How does a small antibody domain grip a patch that offers a greasy strip, a run of amides and several negative charges, all side by side? That is the problem posed here by HPr, the bacterial phosphocarrier protein that relays phosphate during sugar uptake. The binder is a nanobody, a single domain that reaches its target mostly through three loops, CDR1, CDR2 and CDR3. Every structure and every binding effect described here is a computed estimate, not a measurement, and only experiments could confirm it.

Residues are numbered sequentially along each chain shown.

Target, HPr: MSYTFEAVIKNKLGIHARIAALLVKTVNKYDAEAYIVFHGDKVNIKHLIDVISLSITQNSVVEINIYGKEAAQCSEELQQLIENSFGEMS

Starting nanobody: QVQLQESGGGLVQPGGSLRLSCAASGSVDSIKKQGWYRQVPGKERELVATIASEINKLFADSARGRFTISRGNAKNTVYLQMNNLKPEDTAVYYCWSSVDNRIGVKTWGQGTQVTVSS

Modelled complex:
């Protein structure tokens, strides 16, 4: 199964080391693979350094692609984390 | 407590369109996310679309580009516009809502049948 969503990164610091680690931790809970796409670059969310290297800042629009047996559950949790600004100040 | 009622299902030819509606009642102001699942008999339910906000919508790739999801002027109605329907879209479609941020805590409607057949 596969899913796609677009979202706006709302937290002030954008996708820094803590957020990248949180994304990795979240995807690892599921039988799924997830990719983040930004400005034409597509990286595996489980590859923490690659995610940080995207340099995603506040107000950036990203696309998330999710595949696998538990892709629906993974997608819902990722969508929720982003909607809640990863629990960080916006 | 939230109660959900789907409507708008029916029989349609391949290439046709349907608009599903989901009316919510009860504690609707507490709803955080809403969406649609579908189920083919003998298979598990499949997530079709989720709306958390007008800028945060999720779609199954099988539906992306053909289906859109929207809310009415308040959180009490959610719509699934289904265009260019295919036989593989035939299923019972269930509306759902979630009143908190926890995964898997959903209120479900009774379902509406969509049949795409020539």
């Amino acid at each position: 199964m596969s899913y796609t969503f677009e979202a706006v990164i709302k937290n002030k610091l954008g996708i820094h080391a803590r957020i990248a680690a949180l994304l990795v931790k979240t995807v690892n809970k599921y039988d799924a693979e997830a990719y983040i796409v930004f400005h034409g670059d597509k990286v595996n969310i489980k590859h923490l350094i690659d995610v940080i290297s995207l340099s995603i800042t506040q107000n950036s629009v990203v696309e998330i692609n999710i595949y696998g047996k538990e892709a629906a559950q993974c997608s819902e949790e990722l969508q929720q984390l982003i909607e809640n600004s990863f629990g960080e100040m916006s | 407590q939230v109660q959900l009622q789907e409507s708008g299902g029916g029989l349609v030819q391949p290439g046709g369109s349907l608009r599903l509606s989901c009316a919510a009642s009860g504690s609707v102001d507490s709803i955080k996310k809403q969406g649609w699942y579908r189920q083919v008999p003998g298979k598990e339910r499949e997530l079709v679309a989720t709306i958390a906000s007008e800028i945060n919508k999720l779609f199954a790739d099988s539906a992306r580009g053909r289906f859109t999801i929207s809310r009415g002027n308040a959180k009490n109605t959610v719509y699934l516009q289904m265009n260019n329907l295919k036989p593989e879209d035939t299923a019972v479609y269930y509306c759902w809502s979630s009143v908190d941020n926890r995964i898997g805590v959903k209120t479900w409607g009774q379902g509406t049948q969509v049949t795409v057949s020539s």

The site on HPr combines two surfaces. One is the strand M1 to V8, where Y3, F5, A7 and V8 offer hydrophobic surface and E6 adds a negative charge. The other is helical, with A72, S75, E76, Q79, Q80, E83 and N84. A good partner needs nonpolar side chains for the first, and something that tolerates or satisfies amides and acids for the second. For the starting nanobody, the modelling finds no dependable placement on this surface.

Begin in CDR3. What happens if a positive charge becomes a negative one, K106E? The mutant is predicted to bind worse, so the starting design stays the best design so far. Neither version has a reliable modelled placement, so there are no contacts to compare. Still, the site is rich in glutamates, and a reversed charge may simply be less welcome there.

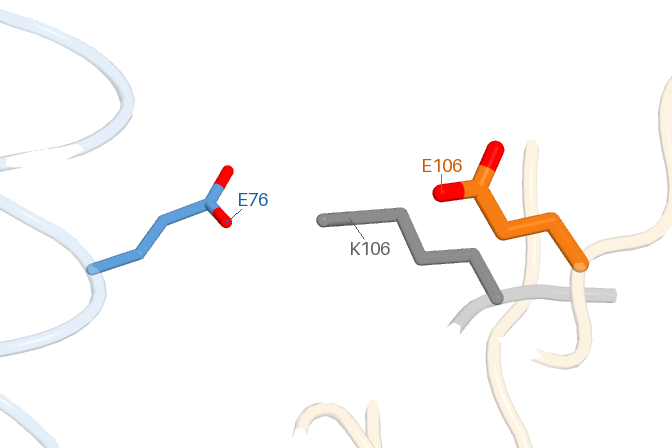
Close-up of K106E near the target's E76, with the old side chain in gray, the new one in orange and the target in blue. These views use one predicted model apiece and draw its polar contacts as dashes; the description keeps to bonds found in a majority of the models.

If acids favor positive charge, does adding a lysine in CDR2 help? The mutation is S53K, which swaps a small polar side chain for a long charged one. It is predicted to be harmful, and the best design so far is unchanged. No trustworthy contacts exist before or after, so the reason stays open. Charge matching on paper is evidently not enough to predict the result.

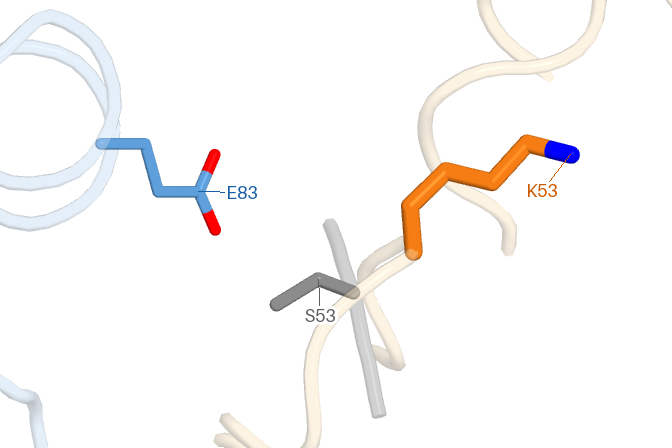
Close-up of S53K near the target's E83.

Now take a leucine in CDR2 and give it an aromatic ring with a hydroxyl: L58Y. Does the larger side chain find more to hold? Predicted affinity decreases, and leucine is kept. Again the models place neither version with any certainty, and contacts cannot explain the drop.

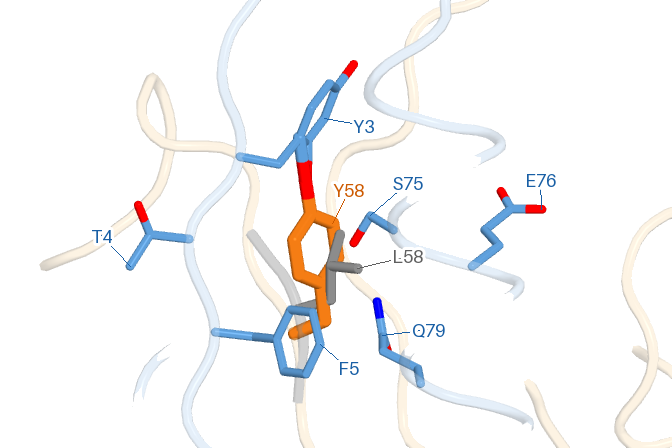
Close-up of L58Y near the target's Y3, T4, F5, S75, E76 and Q79.

Two mutations come together next: N56V in CDR2, which trades a polar amide for a nonpolar side chain, and I103L in CDR3, which only reshapes a greasy one. Is the pair an improvement? It is predicted to destabilize the complex, and neither mutation is carried forward. With no dependable interface to inspect, the loss cannot be assigned to one or the other.

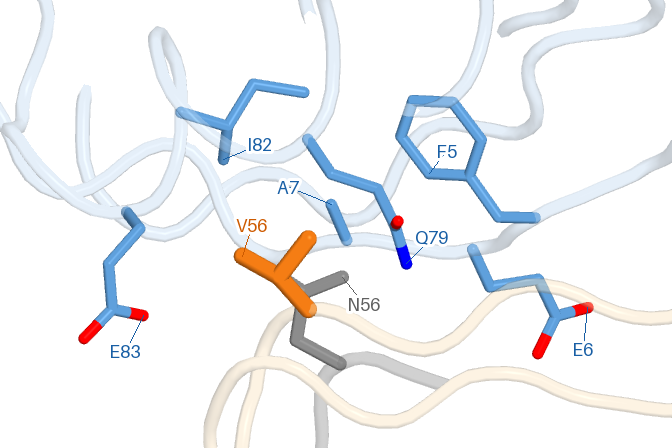
Close-up of N56V, from the mutant that also carries I103L, near the target's F5, E6, A7, Q79, I82 and E83.

What if N56 keeps its size but gains a negative charge, as in N56D? This mutant, too, is predicted to bind worse than the best design so far, which still has asparagine. The contacts are unresolved on both sides of the comparison. A plausible reason is that an added acid suits a glutamate-rich surface poorly.

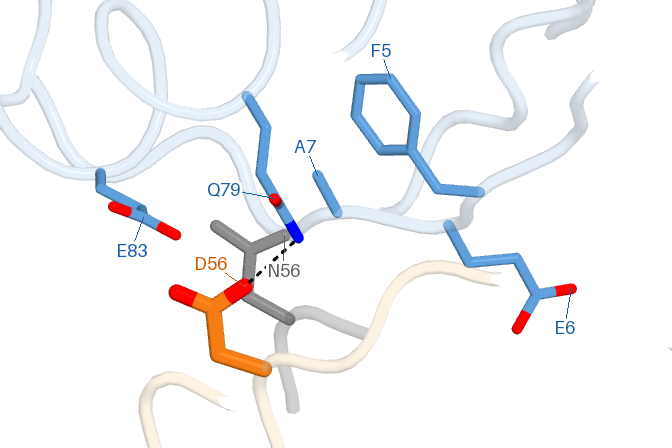
Close-up of N56D near the target's F5, E6, A7, Q79 and E83.

Move to CDR1, where K33 can lose its charge and become a flexible, nonpolar methionine: K33M. Does giving up a positive charge near so many acids cost anything? On the contrary, the mutation is predicted to stabilize the complex by a large margin, and it becomes part of the best design so far. A dependable placement now appears, with M33 lying against the target's Q79 and Q80. Methionine's uncharged chain probably suits these neutral amides better than lysine did.

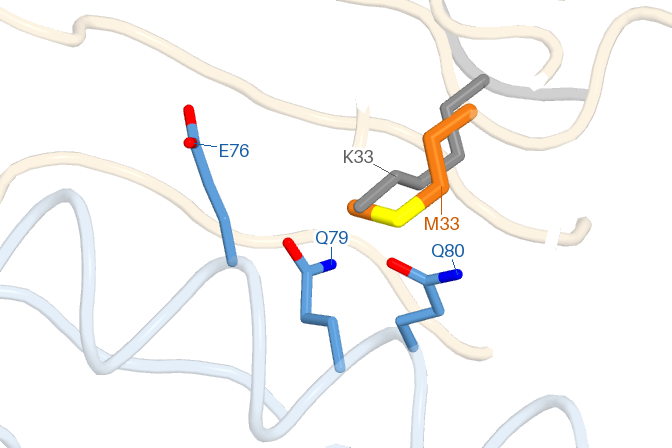
Close-up of K33M near the target's E76, Q79 and Q80.

With the nanobody now placed, consider A52 in CDR2. Would a long, positively charged arginine, A52R, do more than a methyl group? It is predicted to be strongly harmful, and alanine stays. A52 touches the target's E83, so an arginine might have been expected to pair with that acid. Instead, the dependable placement disappears. Bulk at this position may be the difficulty, though no modelled contact shows it.

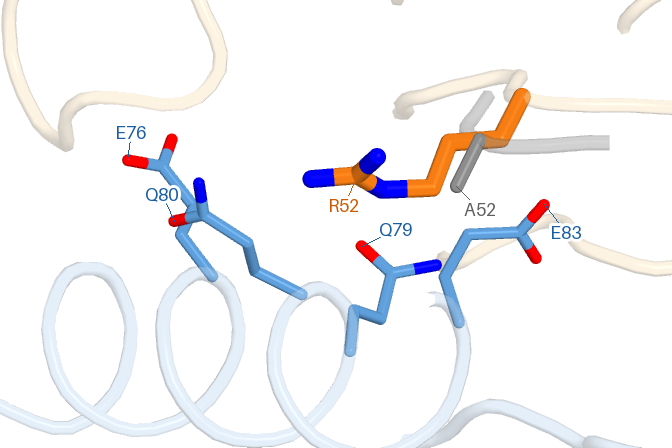
Close-up of A52R near the target's E76, Q79, Q80 and E83.

Two neighbors in CDR2 change next: L58F brings in an aromatic ring while F59I takes one away. Does the exchange balance out? Predicted affinity decreases greatly, and neither mutation is kept. Before the change, L58 nestles against the target's Y3, F5 and S75, while F59 forms a backbone-to-backbone hydrogen bond with T4. Afterward there is no reliable placement at all. The pair does not reveal which mutation matters more.

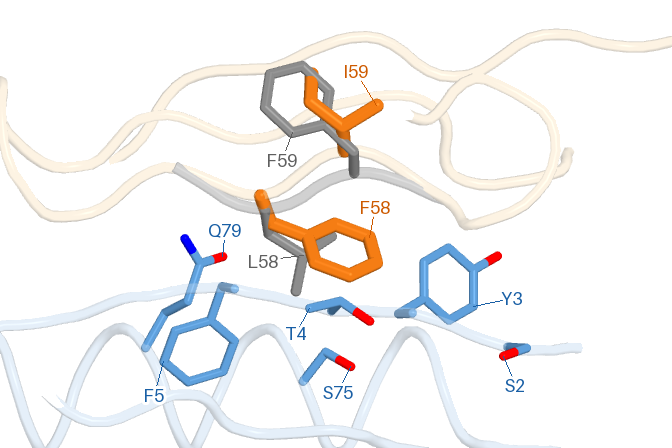
Close-up of L58F and F59I, laid onto the earlier design's pose, near the target's S2, Y3, T4, F5, S75 and Q79.

Can a side chain afford to lose its hydroxyl? S53A in CDR2 asks that, alongside D100E in CDR3, which lengthens an acid by one carbon. Together they are predicted to be helpful, and both join the best design so far. S53 had a hydrogen bond to the target's E83; A53 merely rests against that residue. D100 and E100 alike make only marginal contact with Q80. L47 also loses its touch on E76, and A52 its touch on E83. These contacts do not explain the gain, and the two mutations cannot be credited separately.

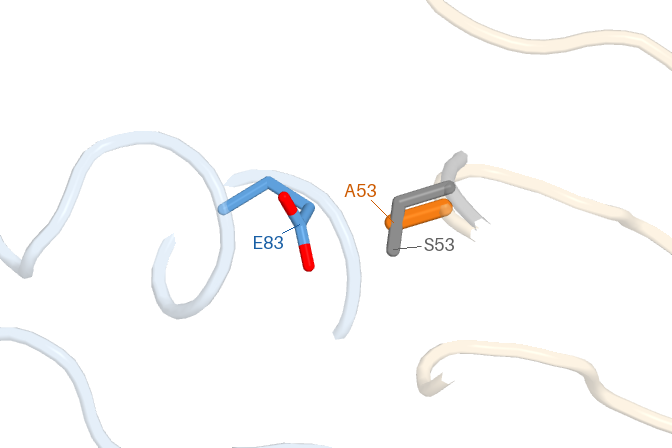
Close-up of S53A, from the mutant that also carries D100E, near the target's E83.

Does an acid at position 56 fare differently now that the nanobody has a modelled placement? This mutant combines N56D with K57R, which keeps its positive charge. It is predicted to bind far worse, and both mutations are dropped. N56 had been touching A7, Q79 and E83, with hydrogen bonds to both the backbone and side chain of Q79 and to E83. D56 sits instead by E6, a residue of like charge, despite a backbone-to-backbone hydrogen bond there. R57 loses the faint contacts K57 had with T4, F5, E6 and Q79. The whole placement shifts, and I55 comes away from A7 and V8. Repulsion between the acids probably contributes, but K57R may matter too.

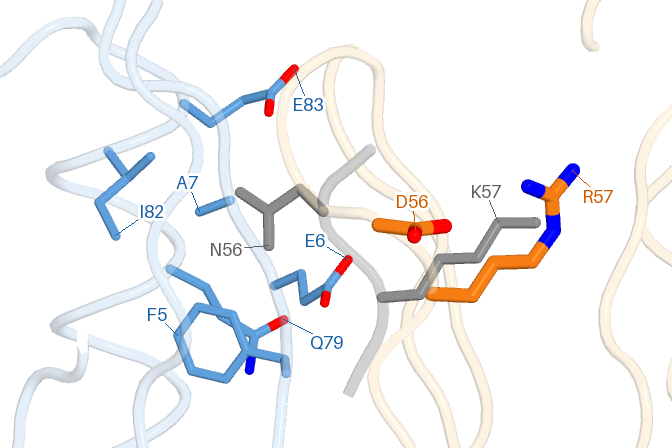
Close-up of N56D, from the mutant that also carries K57R, near the target's F5, E6, A7, Q79, I82 and E83.

How much can one carbon matter? I55V, in CDR2, shortens a nonpolar side chain and changes nothing else. The mutant is predicted to destabilize the complex severely, so isoleucine remains in the best design so far. I55 sits against the target's A7 and V8, whereas V55 keeps no lasting contact. N56 also loses its touch on A7 and its hydrogen bond to the backbone of Q79. New contacts from L47 to E76 and A52 to E83 do not make up for this. Valine's shorter reach is the likely cause.

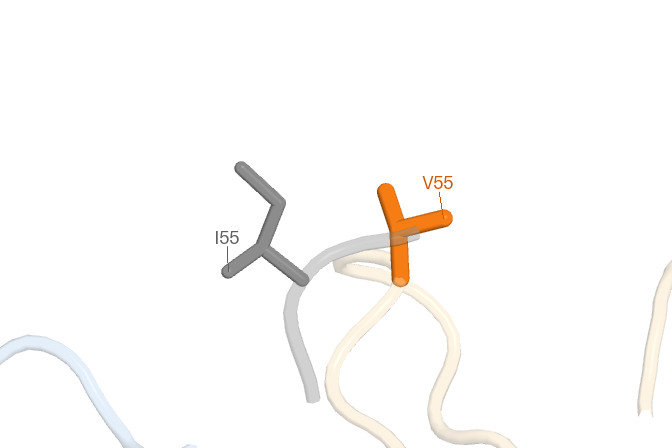
Close-up of I55V, with the old binder laid onto the new pose; no target residue is close enough to be drawn.

Position 53 now holds alanine. Would an asparagine, A53N, restore something useful by offering polar groups? Predicted affinity decreases, and alanine is retained. N53 does form a hydrogen bond to the target's E83, where A53 had only touched it. Meanwhile, N56 loses its hydrogen bond to the backbone of Q79. That exchange may account for the loss: a new polar contact is worth little if a neighboring one gives way.

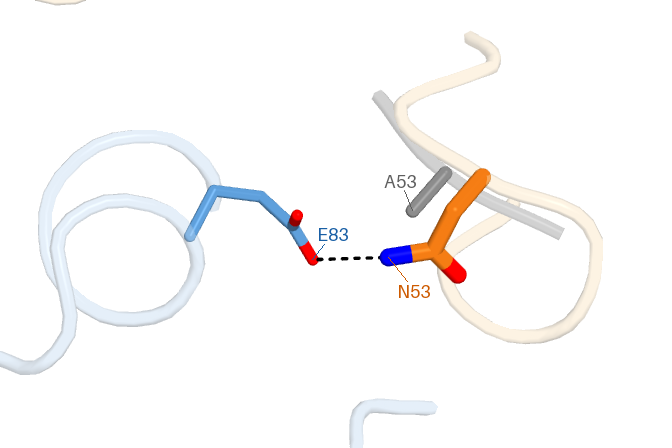
Close-up of A53N near the target's E83.

Can L58 be replaced by the largest aromatic side chain, as in L58W? The mutation is predicted to be very harmful, and leucine stays. In the best design so far, L58 rests against the target's Y3, F5, S75 and Q79. With tryptophan, the models no longer yield a trustworthy placement. The extra bulk is a reasonable suspect.

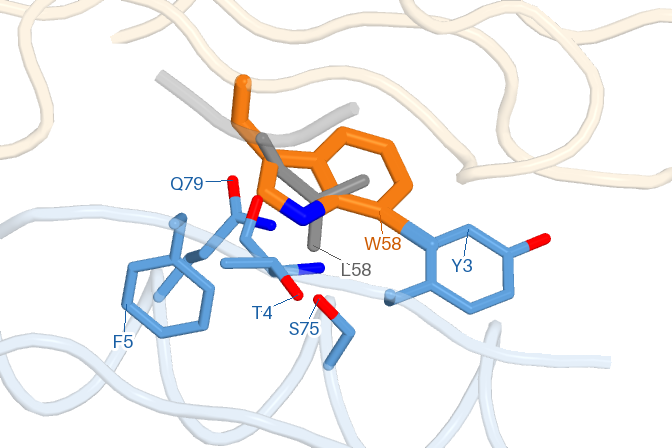
Close-up of L58W near the target's Y3, T4, F5, S75 and Q79.

Hydrophobic surface lies close to position 56, so would a nonpolar side chain do well there? N56I is tried together with I103L in CDR3. The pair is predicted to bind far worse, and neither is adopted. I56 does gain contact with E6 and V8 and keeps A7, plus a backbone-to-backbone hydrogen bond with E6. What vanishes is the asparagine's set of hydrogen bonds to Q79 and E83. L103 still touches Q80 and adds E83, while L47, I55 and L58 each lose a contact. The missing amide probably hurts, though I103L was not tested apart from it.

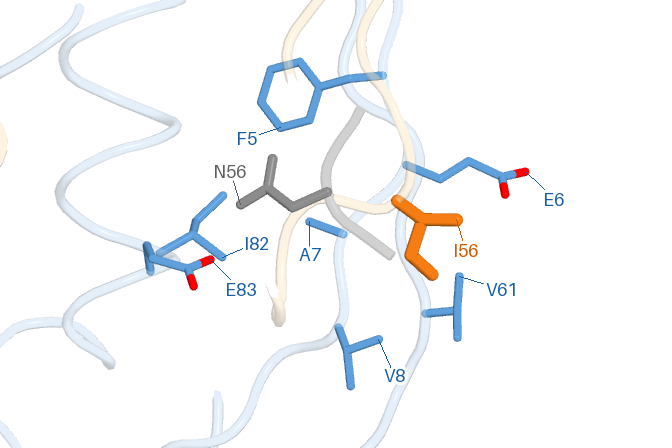
Close-up of N56I, from the mutant that also carries I103L, near the target's F5, E6, A7, V8, V61, I82 and E83.

What do two tyrosines offer, one in CDR1 and one in CDR2? The mutant carries M33Y and A52Y. It is predicted to destabilize the complex strongly, and the best design so far keeps methionine and alanine. M33 had covered E76, Q79 and Q80, but Y33 retains only Q80. Y52 presses against E83, where A52 had only grazed Q79 and E83. Elsewhere, I55 loses both A7 and V8. Two bulky rings may force the neighboring loop off its hydrophobic spot, but their separate effects are unknown.

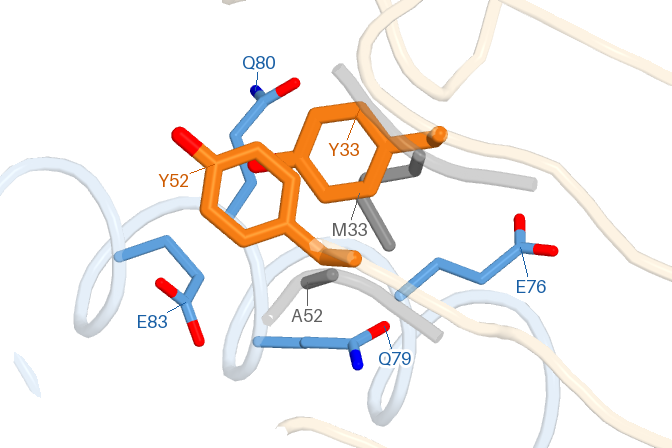
Close-up of M33Y and A52Y near the target's E76, Q79, Q80 and E83.

Phenylalanine has appeared at position 58 only with a second mutation. What does L58F do alone? It is still predicted to be very harmful, and leucine is retained. This time the contacts survive in part: F58 touches Y3, T4, F5 and Q79, losing S75 from leucine's set. The damage shows next door, where I55 lets go of A7 and V8, and N56 lets go of A7. The ring's different size and shape probably disturbs a fit that leucine allows.

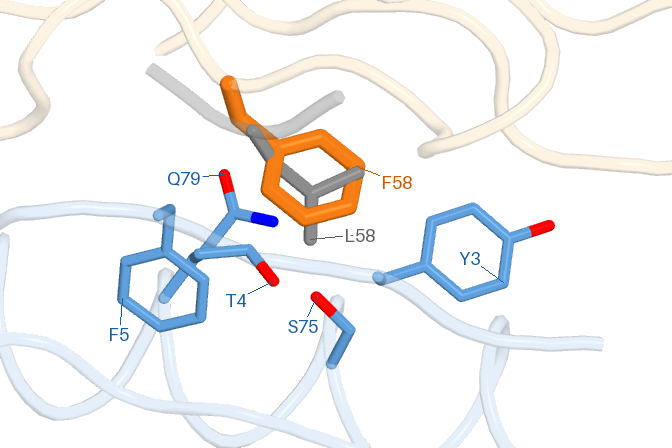
Close-up of L58F near the target's Y3, T4, F5, S75 and Q79.

Is there room at position 52 for a modest nonpolar side chain, something between alanine and the big ones? A52V adds just two carbons. The mutation is predicted to be helpful, and valine enters the best design so far. A52 had only slight contact with the target's Q79 and E83; V52 lies firmly against both. E46, in the framework, also gains contact with M1. A little extra nonpolar surface seems to help here.

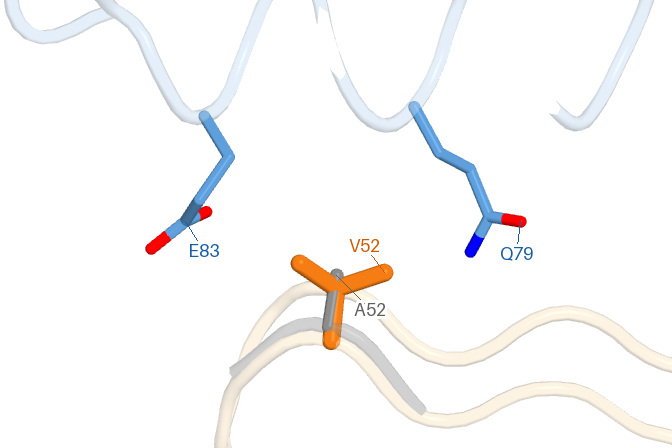
Close-up of A52V near the target's Q79 and E83.

That mutant is the overall best. It carries K33M, A52V, S53A and D100E, and it is predicted to bind far better than the starting nanobody, with a dependable modelled interface.

Final nanobody: QVQLQESGGGLVQPGGSLRLSCAASGSVDSIKMQGWYRQVPGKERELVATIVAEINKLFADSARGRFTISRGNAKNTVYLQMNNLKPEDTAVYYCWSSVENRIGVKTWGQGTQVTVSS

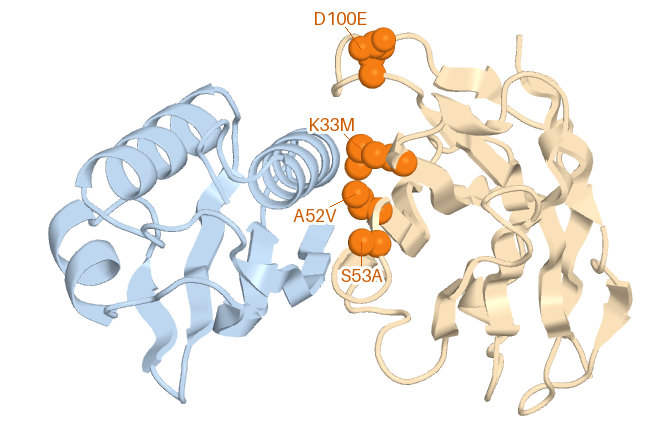
The whole final complex, with the target in pale blue, the binder in pale orange, and the side chains that differ from the start shown as orange spheres.

So what does this target want from a binder? The predictions favor a CDR2 that supplies well-fitted nonpolar side chains and one well-placed amide. I55 covers A7 and V8, and even valine is too short a substitute. L58 covers Y3, F5 and Q79, and tyrosine, tryptophan and phenylalanine are all predicted to be worse there. Between them, N56 touches A7 and makes hydrogen bonds to Q79 and E83. Aspartate alone is predicted to hurt, and so are the mutants carrying valine or isoleucine, though those include a second mutation.

Facing the helix, position 33 favors methionine over lysine; tyrosine appears only in a losing pair. Position 52 favors compact valine, while arginine fails, as does tyrosine in that same pair. At position 53, alanine is the preferred choice so far, but its gain came together with D100E, so neither is proven useful alone.

Around this core, the final model shows supporting contacts that no mutation has tested directly: L47 with Y3 and A72, D61 with S2, T4 and Y3, and R64 in a salt bridge with the target's E63. K106 forms a salt bridge with E76, which fits the predicted harm of K106E, although that mutant was judged before any dependable placement existed.

The things to avoid are added acids near E6, bulky side chains at positions 52 and 58, and polar gains that cost N56 its hydrogen bonds. Positive charge is no universal remedy for an acidic surface either: the predictions favor it at 106, but not at 33, 52 or 53.